Student: Which surface of the target does this binder cover? Here are the sequences.

The target, an S-protein homolog from Maleae: MKGTILRQFSYSLLLLVFSICPSTSDIFPGKKHFVRVVNDLEAKRLDVHCYSADDVIDRTLSTKGEQLEFEFRSVVNTYWNCSMNSVVGHVEIEAYISEDPLIDECGGVHCIWNAREDGIYLYRIKHSDYVKKYDWIPKPLRVRSIKRNVRP

The starting minibinder, 86 residues long: NLRLAMLIAQLLALRAVRYASWREFRTLFRARQKLIKAGKIGSAEYASYDHQIGEKKAEQPELLKQKDDLEAQYEEAQEEAKRQQQ

Computed backbone of the complex, before any changes:
């Protein structure tokens, strides 16, 4: 039953696809876009885990100034999240979302994210400035201990 | 070609499932983010969204495998159809 129903449905869909698509290999390639994550922490490691529907990218950025940049083709439903972990805490961000106000805010084909001591900042290309978009979720033990008794 | 038509239908159906899954994930993610900004990480509402986000993440590998398998079958069927035309 399942195979027979799918077979008949497939015949109808093939005719429709041939009517409106030039070939199966020409399914609309997206424009090339980039996500960049920059470690802007002072002498601290940043662990970065980015993912989409299709791909996962992991990178450790050991020192300030190190960066991860990756390219992808952006289509109507392209979506990249990045989770970040460091001694200051952890956070997950929406690094890229196609057809979202975020893309206009990035201002170009690069969405550029800086991890700073006090949060995660987006670099706005057309404004040449940074806007804080996310706060770190701090580690509980560090916050309480450091506040009471720590010297630098 | 009947095989190509069947594979296209399966790919379109799977695309709809994957789109709906990612759209729901984004809604849940943004809802959880609002609770984080409101200082409600310890709330029952946060835990509920966090759990649902985890469920959406956990379903992605199987959906991706299904997509990759169908695409490989589609590529094979395309090459076979081209050989039959020659």
């Amino acid at each position: 039953m399942k195979g027979t129903i799918l077979r008949q449905f497939s015949y109808s869909l093939l005719l429709l696809v041939f009517s409106i698509c030039p070939s199966t290999s020409d399914i609309f390639p997206g424009k090339k876009h980039f996500v960049r994550v920059v470690n802007d922490l002072e002498a601290k490691r940043l662990d970065v885990h980015c993912y989409s529907a299709d791909d996962v990218i992991d990178r450790t950025l050991s020192t300030k100034g190190e960066q991860l940049e990756f390219e992808f083709r952006s289509v109507v439903n392209t979506y990249w999240n990045c989770s970040m972990n460091s001694v200051v805490g952890h956070v997950e961000i929406e690094a890229y979302i196609s057809e979202d106000p975020l893309i206009d805010e990035c201002g170009g084909v690069h969405c550029i994210w800086n991890a700073r001591e006090d949060g995660i900042y987006l670099y706005r290309i057309k404004h040449s400035d940074y806007v804080k978009k996310y706060d770190w979720i701090p580690k509980p033990l560090r916050v309480r201990s450091i506040k009471r008794n720590v010297r630098p | 070609n009947l095989r190509l038509a069947m594979l296209i239908a399966q790919l379109l159906a799977l695309r709809a499932v994957r789109y709906a899954s990612w759209r729901e994930f984004r809604t849940l993610f943004r809802a959880r983010q609002k609770l984080i900004k409101a200082g409600k990480i310890g709330s029952a509402e946060y835990a509920s969204y966090d759990h649902q986000i985890g469920e959406k993440k956990a379903e992605q590998p199987e959906l991706l495998k299904q997509k990759d398998d169908l695409e490989a079958q589609y590529e094979e069927a395309q090459e076979e159809a081209k050989r039959q035309q020659q």

Tutor: It covers strands and adjoining loops, where the target's Tyr51, Tyr79, Ile93 and Tyr134 lie among the acidic Asp54, Glu92, Glu94 and Asp100. The binder's first helix supplies most contacts, helped by a loop and the second helix. All structures and binding outcomes here are computational estimates, and none has been measured. Each step makes replacements in the parent, the best binder so far.

Student: The first step is Leu2→Phe/Met6→Ala/Tyr19→Ser/Phe29→Lys, in the first helix. Tyr19 rests on the target's Asn77, Phe29 covers its Glu92, Ile93 and Glu94, and the others lack regular partners. What happens?

Tutor: The set is predicted to diminish binding, so the parent stays. Ser19's backbone hydrogen-bonds to target Asn77, while Lys29 bonds to target Tyr51 and Asn81 and forms a salt bridge with Glu92. These polar links may not repay the lost aromatic cover, though no replacement is isolated.

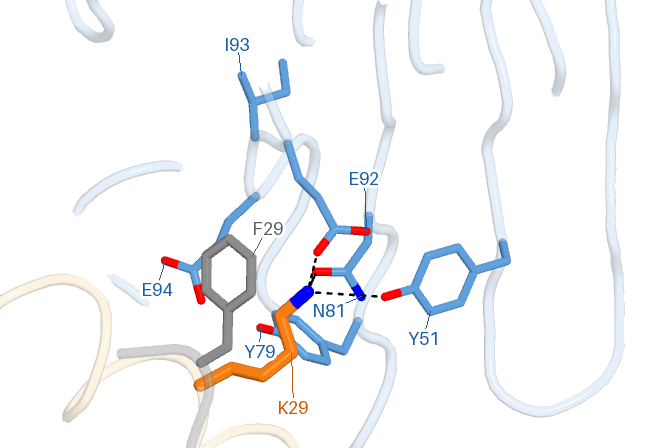
Binder Phe29→Lys, with the old side chain gray, the new one orange, and target residues including Tyr51, Asn81 and Glu92 blue. Only one of the repeated predictions is pictured each time, with dashes for its possible hydrogen bonds; a bond that most other predictions lack is treated as absent in the text.

Student: What about Ile8→Thr/Trp22→Gln/Ile53→Val/Pro61→Val, spread over both helices? Only Trp22 consistently meets the target, at Tyr51, Ala53 and Tyr79.

Tutor: This is predicted to boost binding and becomes the parent. The binder repositions, and Gln22 lies against target Tyr79 and hydrogen-bonds to it. A smaller polar side chain may suit that spot, and removing proline may steady the second helix, but the credit belongs to the set.

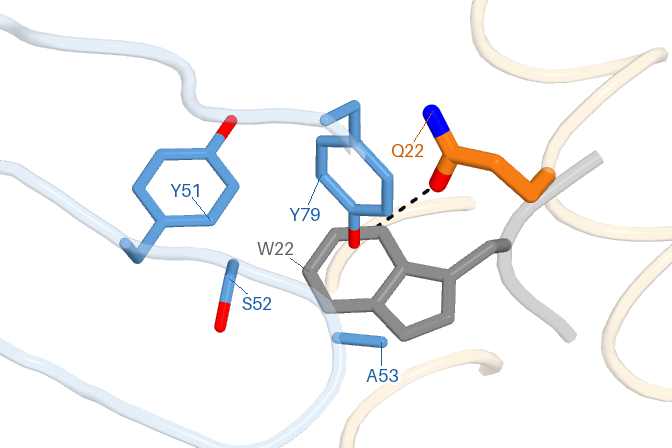
Binder Trp22→Gln beside target Tyr51, Ala53 and Tyr79.

Student: Take Thr8→Ser/Arg15→Phe/Arg18→His/Gln33→Asn, in the first helix. Thr8 has no regular partner, Arg15 grazes target Thr24, Arg18 engages target Asp54 and the Ala53 backbone, and Gln33 meets target Tyr134.

Tutor: Predicted binding diminishes sharply, and the set is dropped. Phe15 reaches target Asn77 and Asn33 keeps Tyr134, but His18 only skims the target's Ala53 and Tyr79. Removing both arginines near an acidic loop could be the cost.

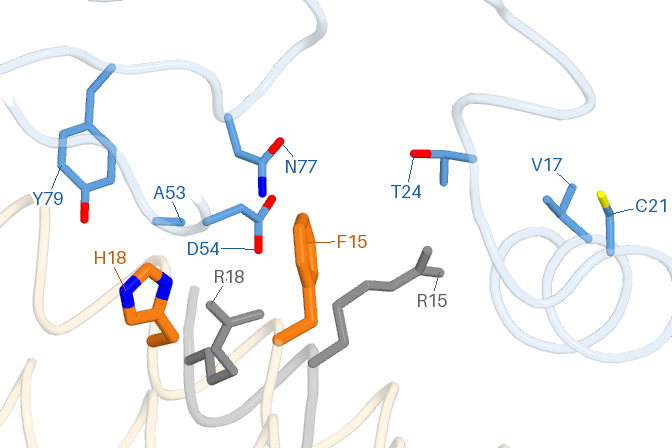
Binder Arg15→Phe/Arg18→His with target Thr24, Ala53, Asp54, Asn77 and Tyr79.

Student: And Leu12→Phe, at a first-helix position with no lasting target contact?

Tutor: Predicted binding is about the same, so leucine stays. The ring merely brushes target Phe18, probably burying too little surface to matter.

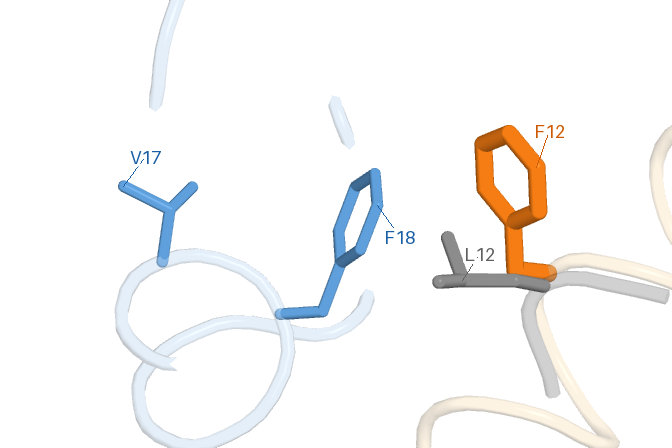
Binder Leu12→Phe near target Val17 and Phe18.

Student: Ala5, earlier in that binder helix, also lacks a partner. What does Ala5→Ile do?

Tutor: It leaves modelled binding essentially unchanged and is not kept. The binder moves so that its Leu12 meets target Phe18, but Ile5 itself finds nothing to hold.

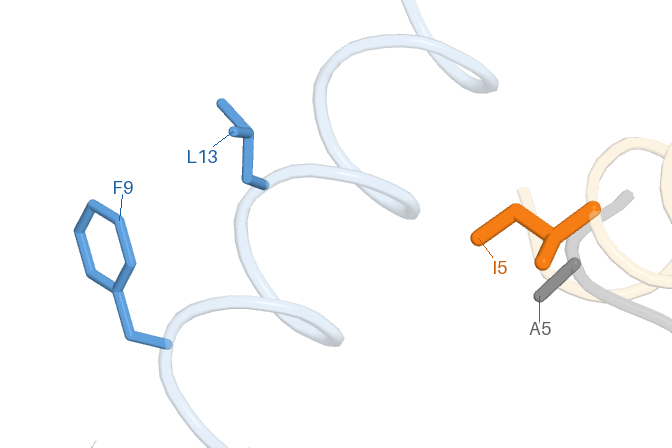
Binder Ala5→Ile with target Phe9 and Leu13.

Student: How about Leu12→Ile, again replacing the parent's unengaged leucine?

Tutor: No real change is predicted, and the parent stands. Ile12 settles against target Phe18 while binder Ile36 leaves target Ile137, perhaps an even trade of hydrophobic contacts.

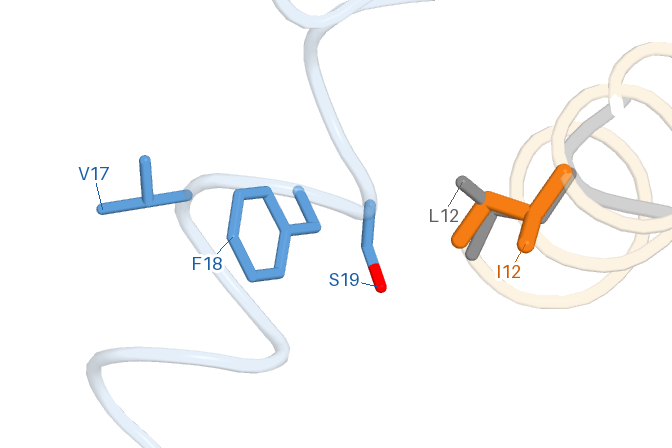
Binder Leu12→Ile beside target Val17, Phe18 and Ser19.

Student: Arg30, in the binder's first helix, forms salt bridges with target Glu94 and Asp100. What follows from Arg30→Met?

Tutor: Computed binding holds level, and arginine is retained. Met30 has no persistent contact, but the binder resettles, pairing its Arg15 with target Asp54 as its Lys67 loses that bridge. Either Arg30's bridges contribute little, as is common when charges are exposed to water, or the rearrangement compensates.

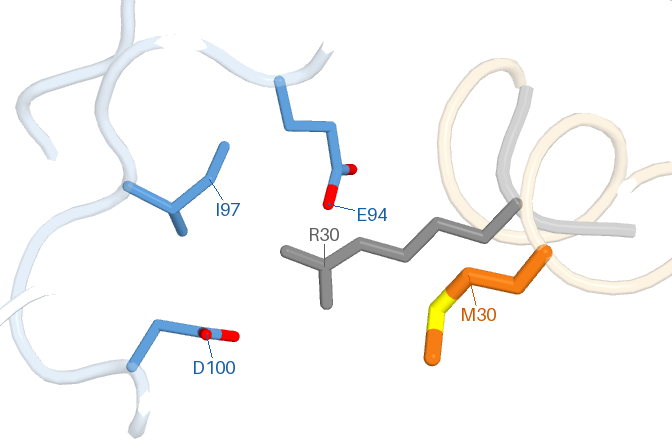
Binder Arg30→Met with target Glu94, Ile97 and Asp100.

Student: Consider Gln22→Leu/Phe29→Ile/Leu64→Asn/Gln84→Trp. Gln22 bonds to target Tyr79, and Phe29 spans target Glu92 to Glu94. In the second helix, Leu64 leans on target Asp54 and Gln84 is free.

Tutor: Together they are predicted to diminish binding greatly, so none survives. Leu22 touches target Tyr79 without the hydrogen bond, Ile29 keeps only Glu92, Asn64 grazes target Ala53, and Trp84 stays free. Reduced cover of the strand is a plausible cause, entangled with the other losses.

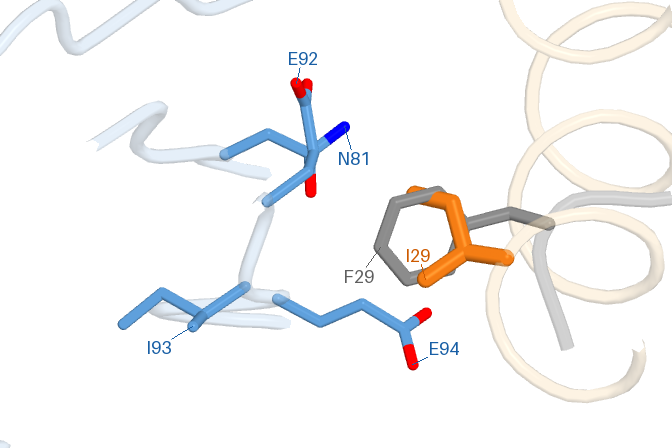
Binder Phe29→Ile against target Asn81, Glu92, Ile93 and Glu94.

Student: What does Leu2→Phe do alone? That leucine begins the first helix and has no firm target contact.

Tutor: It is predicted to make little difference and is left behind. Phe2 gains no partner either, suggesting that the first step's loss came from its other replacements.

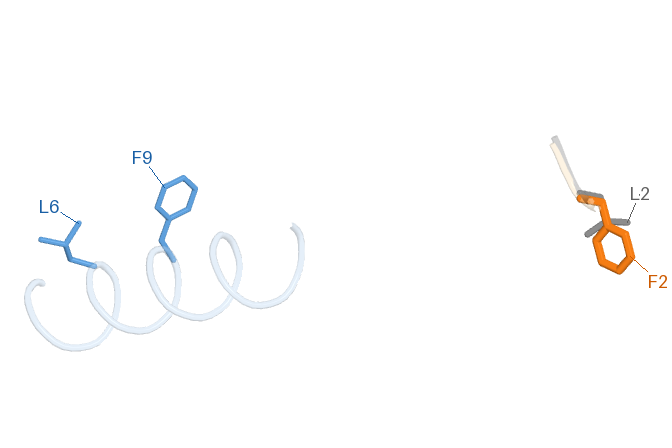
Binder Leu2→Phe with target Leu6 and Phe9.

Student: Next is Asn1→Val/Ile41→Gln/Tyr46→Met/Gln60→Ile. Asn1 is free and loop residue Ile41 rests on target Ile137. In the second helix, Tyr46 skims that same isoleucine and Gln60 skims target Tyr79.

Tutor: Predicted binding stays comparable, so the parent remains. Ile60 sits against target Tyr51, while the other new residues are unengaged. Binder Tyr19 gains contacts with target Ala53 and Asp54, which may offset losses at the target's Ile97, Tyr134 and Ile137.

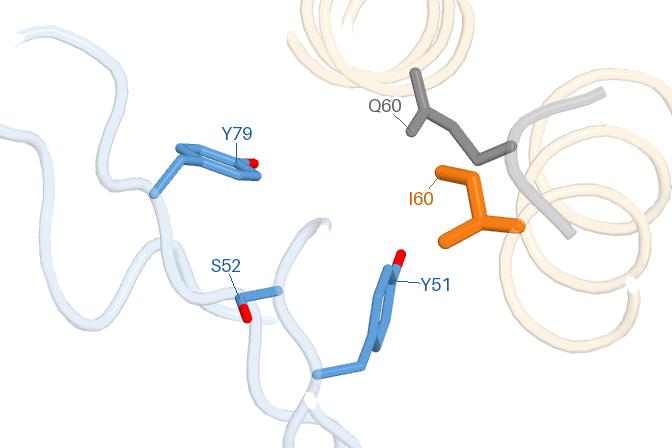
Binder Gln60→Ile near target Tyr51, Ser52 and Tyr79.

Student: And Arg32→Lys? This first-helix arginine makes a salt bridge with target Glu92.

Tutor: That replacement is predicted to diminish binding and is rejected. Lys32 holds no stable contact, and the binder shifts. Since the charge is unchanged, arginine's longer reach and broad hydrogen-bonding tip probably matter here.

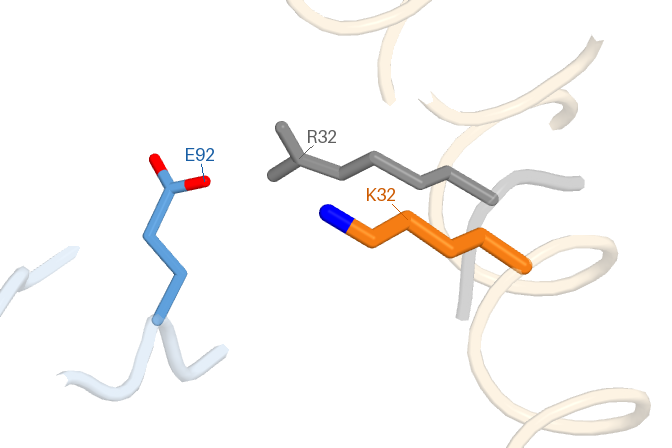
Binder Arg32→Lys with target Glu92.

Student: What about Leu14→Gly, at a first-helix position without a regular target partner?

Tutor: It is predicted to boost binding, giving a new parent. Gly14 has no partner either, but the binder reseats, with its Arg18 and Tyr19 against target Ala53 and its Phe25 against target Asn81. Its Ile36 and Ile41 draw back from target Ile137. Removing bulk might permit this seating, but glycine usually destabilizes helices, and the contacts give no direct explanation.

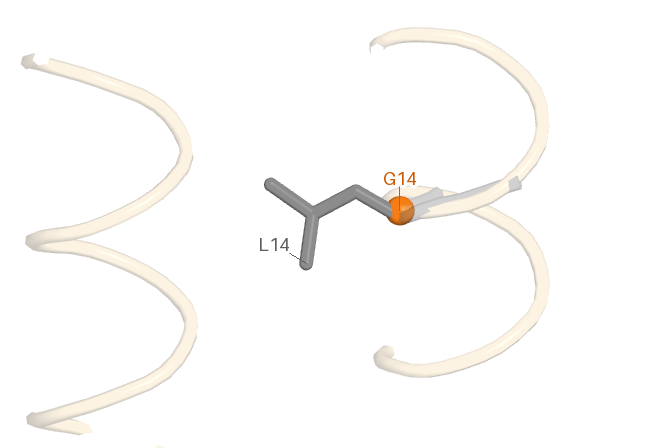
Binder Leu14→Gly, with the old binder laid onto the new pose and no target residue close enough to draw.

Student: Now Ala16→Lys/Gln22→Arg/Phe25→His/Gln60→Arg. In this parent Ala16 is free, Gln22 meets target Tyr79, Phe25 covers target Tyr79 and Asn81, and Gln60 brushes target Tyr51.

Tutor: Binding is expected to stay much the same, and the set is not adopted. Lys16 is free and Arg22 keeps Tyr79. His25 hydrogen-bonds to target Tyr51, and Arg60 to the backbone of target Ser52 and Asp55. Binder Arg18, however, releases target Ala53 and Asp54, so gains and losses may cancel.

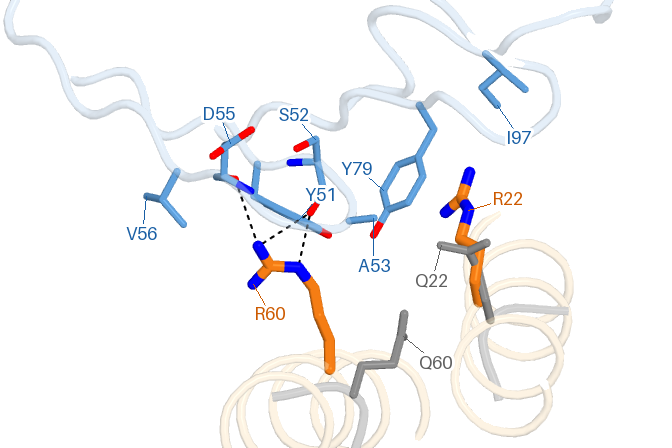
Binder Gln60→Arg/Gln22→Arg near target Tyr51, Ser52, Asp55 and Tyr79, with the old binder laid onto the new pose.

Student: How does Tyr19→His/Phe29→Leu/Tyr46→Phe/Val53→Arg fare? Tyr19 touches target Ala53 and Asn77, and Phe29 spans target Glu92 to Glu94. Tyr46 and Val53 just reach the target's Ile137 and Glu92, respectively.

Tutor: Diminished binding is predicted, so the parent holds. His19 and Phe46 preserve the old contacts, but Leu29 misses target Ile93. Arg53 pairs with target Glu92 while binder Arg32 loses that bridge. Either loss could contribute.

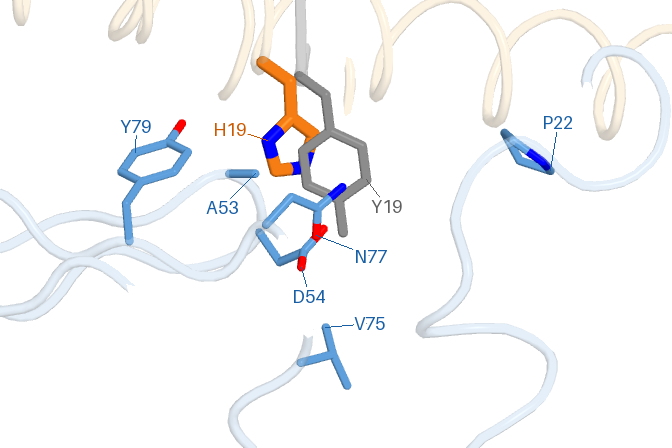
Binder Tyr19→His among target Ala53, Asp54, Asn77 and Tyr79.

Student: What of Gln22→Arg by itself, where glutamine lies against target Tyr79?

Tutor: Alone, it is predicted to diminish binding, and glutamine stays. Arg22 keeps that contact and adds a hydrogen bond to target Asn81 and a salt bridge with target Glu94. Yet binder Arg32 again loses its bridge to target Glu92, so the new links may cost a more useful one.

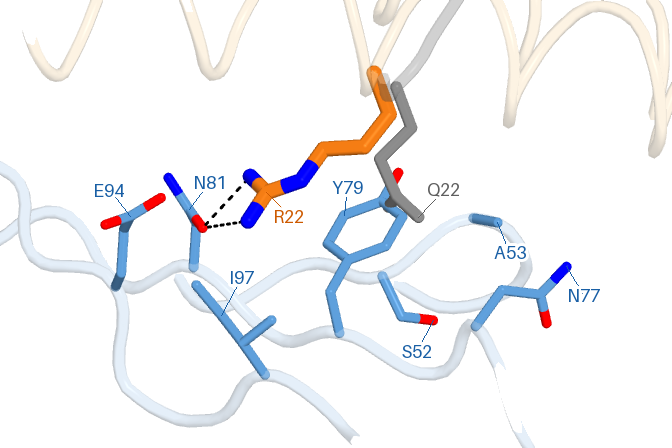
Binder Gln22→Arg with target Tyr79, Asn81 and Glu94.

Student: Binder Arg18 bonds to the target's Ala53 backbone and pairs with its Asp54. What happens with Arg18→Gln?

Tutor: The prediction is roughly unchanged binding, and the parent is kept. Gln18 rests on target Ala53 and hydrogen-bonds to target Tyr79. The charge seems dispensable here, perhaps because binder Arg15 also pairs with Asp54 in this parent.

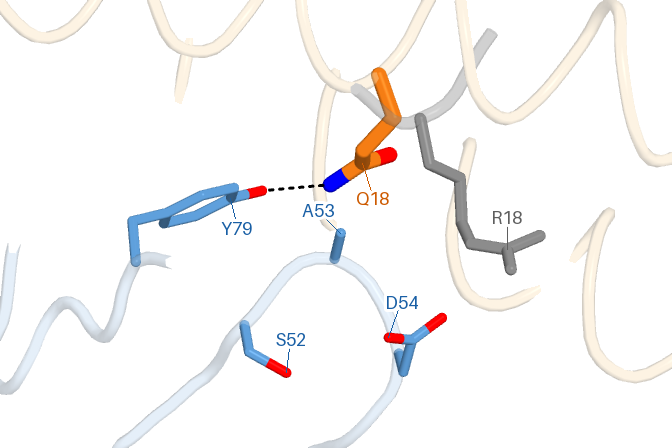
Binder Arg18→Gln beside target Ala53, Asp54 and Tyr79.

Student: Then Arg30→Gln/Arg32→Lys/Gln33→Arg/Ile41→Val? Arg30 pairs with target Glu94 and Asp100, and Arg32 with target Glu92. Gln33 meets target Tyr134, and Ile41 grazes target Ile137.

Tutor: This combination is predicted to diminish binding and is discarded. Arg33 keeps Tyr134 and bonds to the backbone of target Lys133, but Gln30 only skims Glu94, and Lys32 and Val41 are unengaged. Binder Phe29 also slips off target Ile93. Arg32→Lys is a likely contributor, given its effect alone.

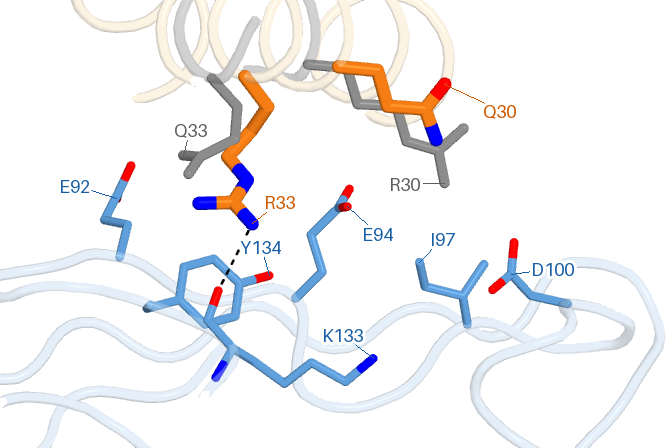
Binder Arg30→Gln/Gln33→Arg with target Glu94, Asp100, Lys133 and Tyr134.

Student: Phe29→Tyr adds a hydroxyl to the ring covering target Glu92, Ile93 and Glu94. What results?

Tutor: Modelled binding diminishes, so phenylalanine remains. Tyr29 hydrogen-bonds to the target's Glu92 backbone but loses Ile93. Binder Arg30 and Gln33 also part from target Asp100 and Tyr134, respectively. Satisfying the hydroxyl may pull the ring out of its seat.

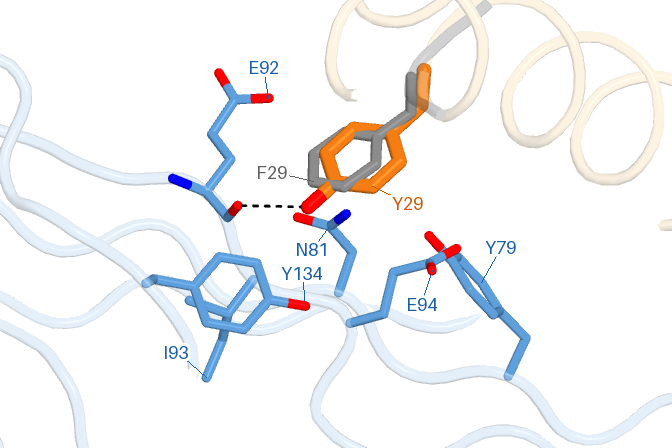
Binder Phe29→Tyr against target Glu92, Ile93, Glu94 and Tyr134.

Student: And Arg15→Lys/Gln22→Phe/Phe25→His/Ser48→Asp? Arg15 pairs with target Asp54, Gln22 and Phe25 share target Tyr79, and Phe25 also meets target Asn81. Ser48, in the second helix, is free.

Tutor: These replacements are predicted to diminish binding and are not carried forward. Lys15 turns to target Pro22 and Asp26, Phe22 spreads over target Tyr51, Ser52, Ala53 and Tyr79, His25 moves to Tyr51, and Asp48 stays free. The broader aromatic contact may not repay those surrendered, though the effects cannot be separated.

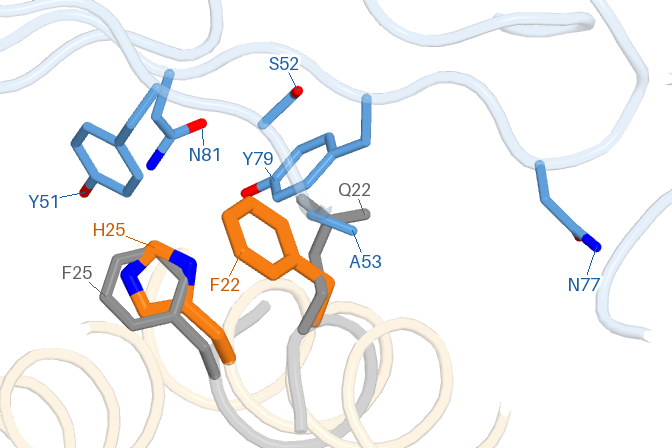
Binder Gln22→Phe/Phe25→His among target Tyr51, Ala53, Tyr79 and Asn81.

Student: Which design comes out best overall?

Tutor: The one carrying Ile8→Thr/Leu14→Gly/Trp22→Gln/Ile53→Val/Pro61→Val, which together are predicted to boost binding greatly over the start.

Its sequence is: NLRLAMLTAQLLAGRAVRYASQREFRTLFRARQKLIKAGKIGSAEYASYDHQVGEKKAEQVELLKQKDDLEAQYEEAQEEAKRQQQ

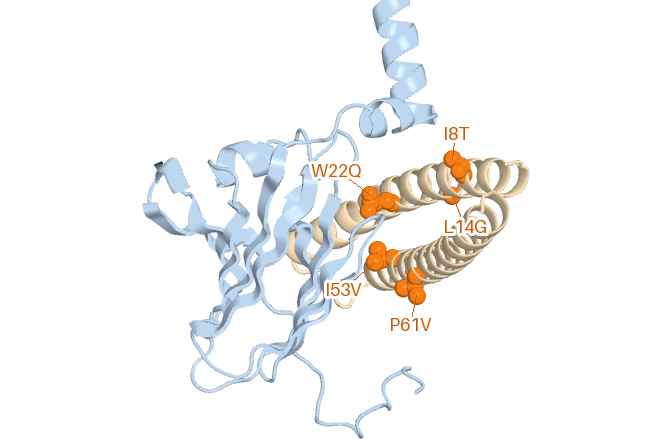
The whole final complex, with the target pale blue, the binder pale orange, and side chains that differ from the start as orange spheres.

Student: So what does this target want from a binder?

Tutor: Most clearly, the predictions favor a helix presenting Phe29 to the target's Glu92 to Glu94 strand and Arg32 to its Glu92. Even tyrosine for the former or lysine for the latter diminishes predicted binding.

Beside target Tyr79, they favor glutamine at binder position 22, although only arginine is compared with it in isolation. Binder Tyr19 and Phe25 supply aromatic cover nearby, Gln33 meets target Tyr134, and Arg15, Arg18 and Arg30 face the target's acids. Arg18 tolerates glutamine and Arg30 methionine, so salt bridges are not equally valuable. Glycine is favored over leucine at binder position 14, for unclear reasons.

The predictions give no reward for the hydrophobic replacements at binder positions 2, 5 and 12. Above all, they favor avoiding new polar contacts that come at the expense of Phe29's cover of target Ile93 or Arg32's bridge to target Glu92.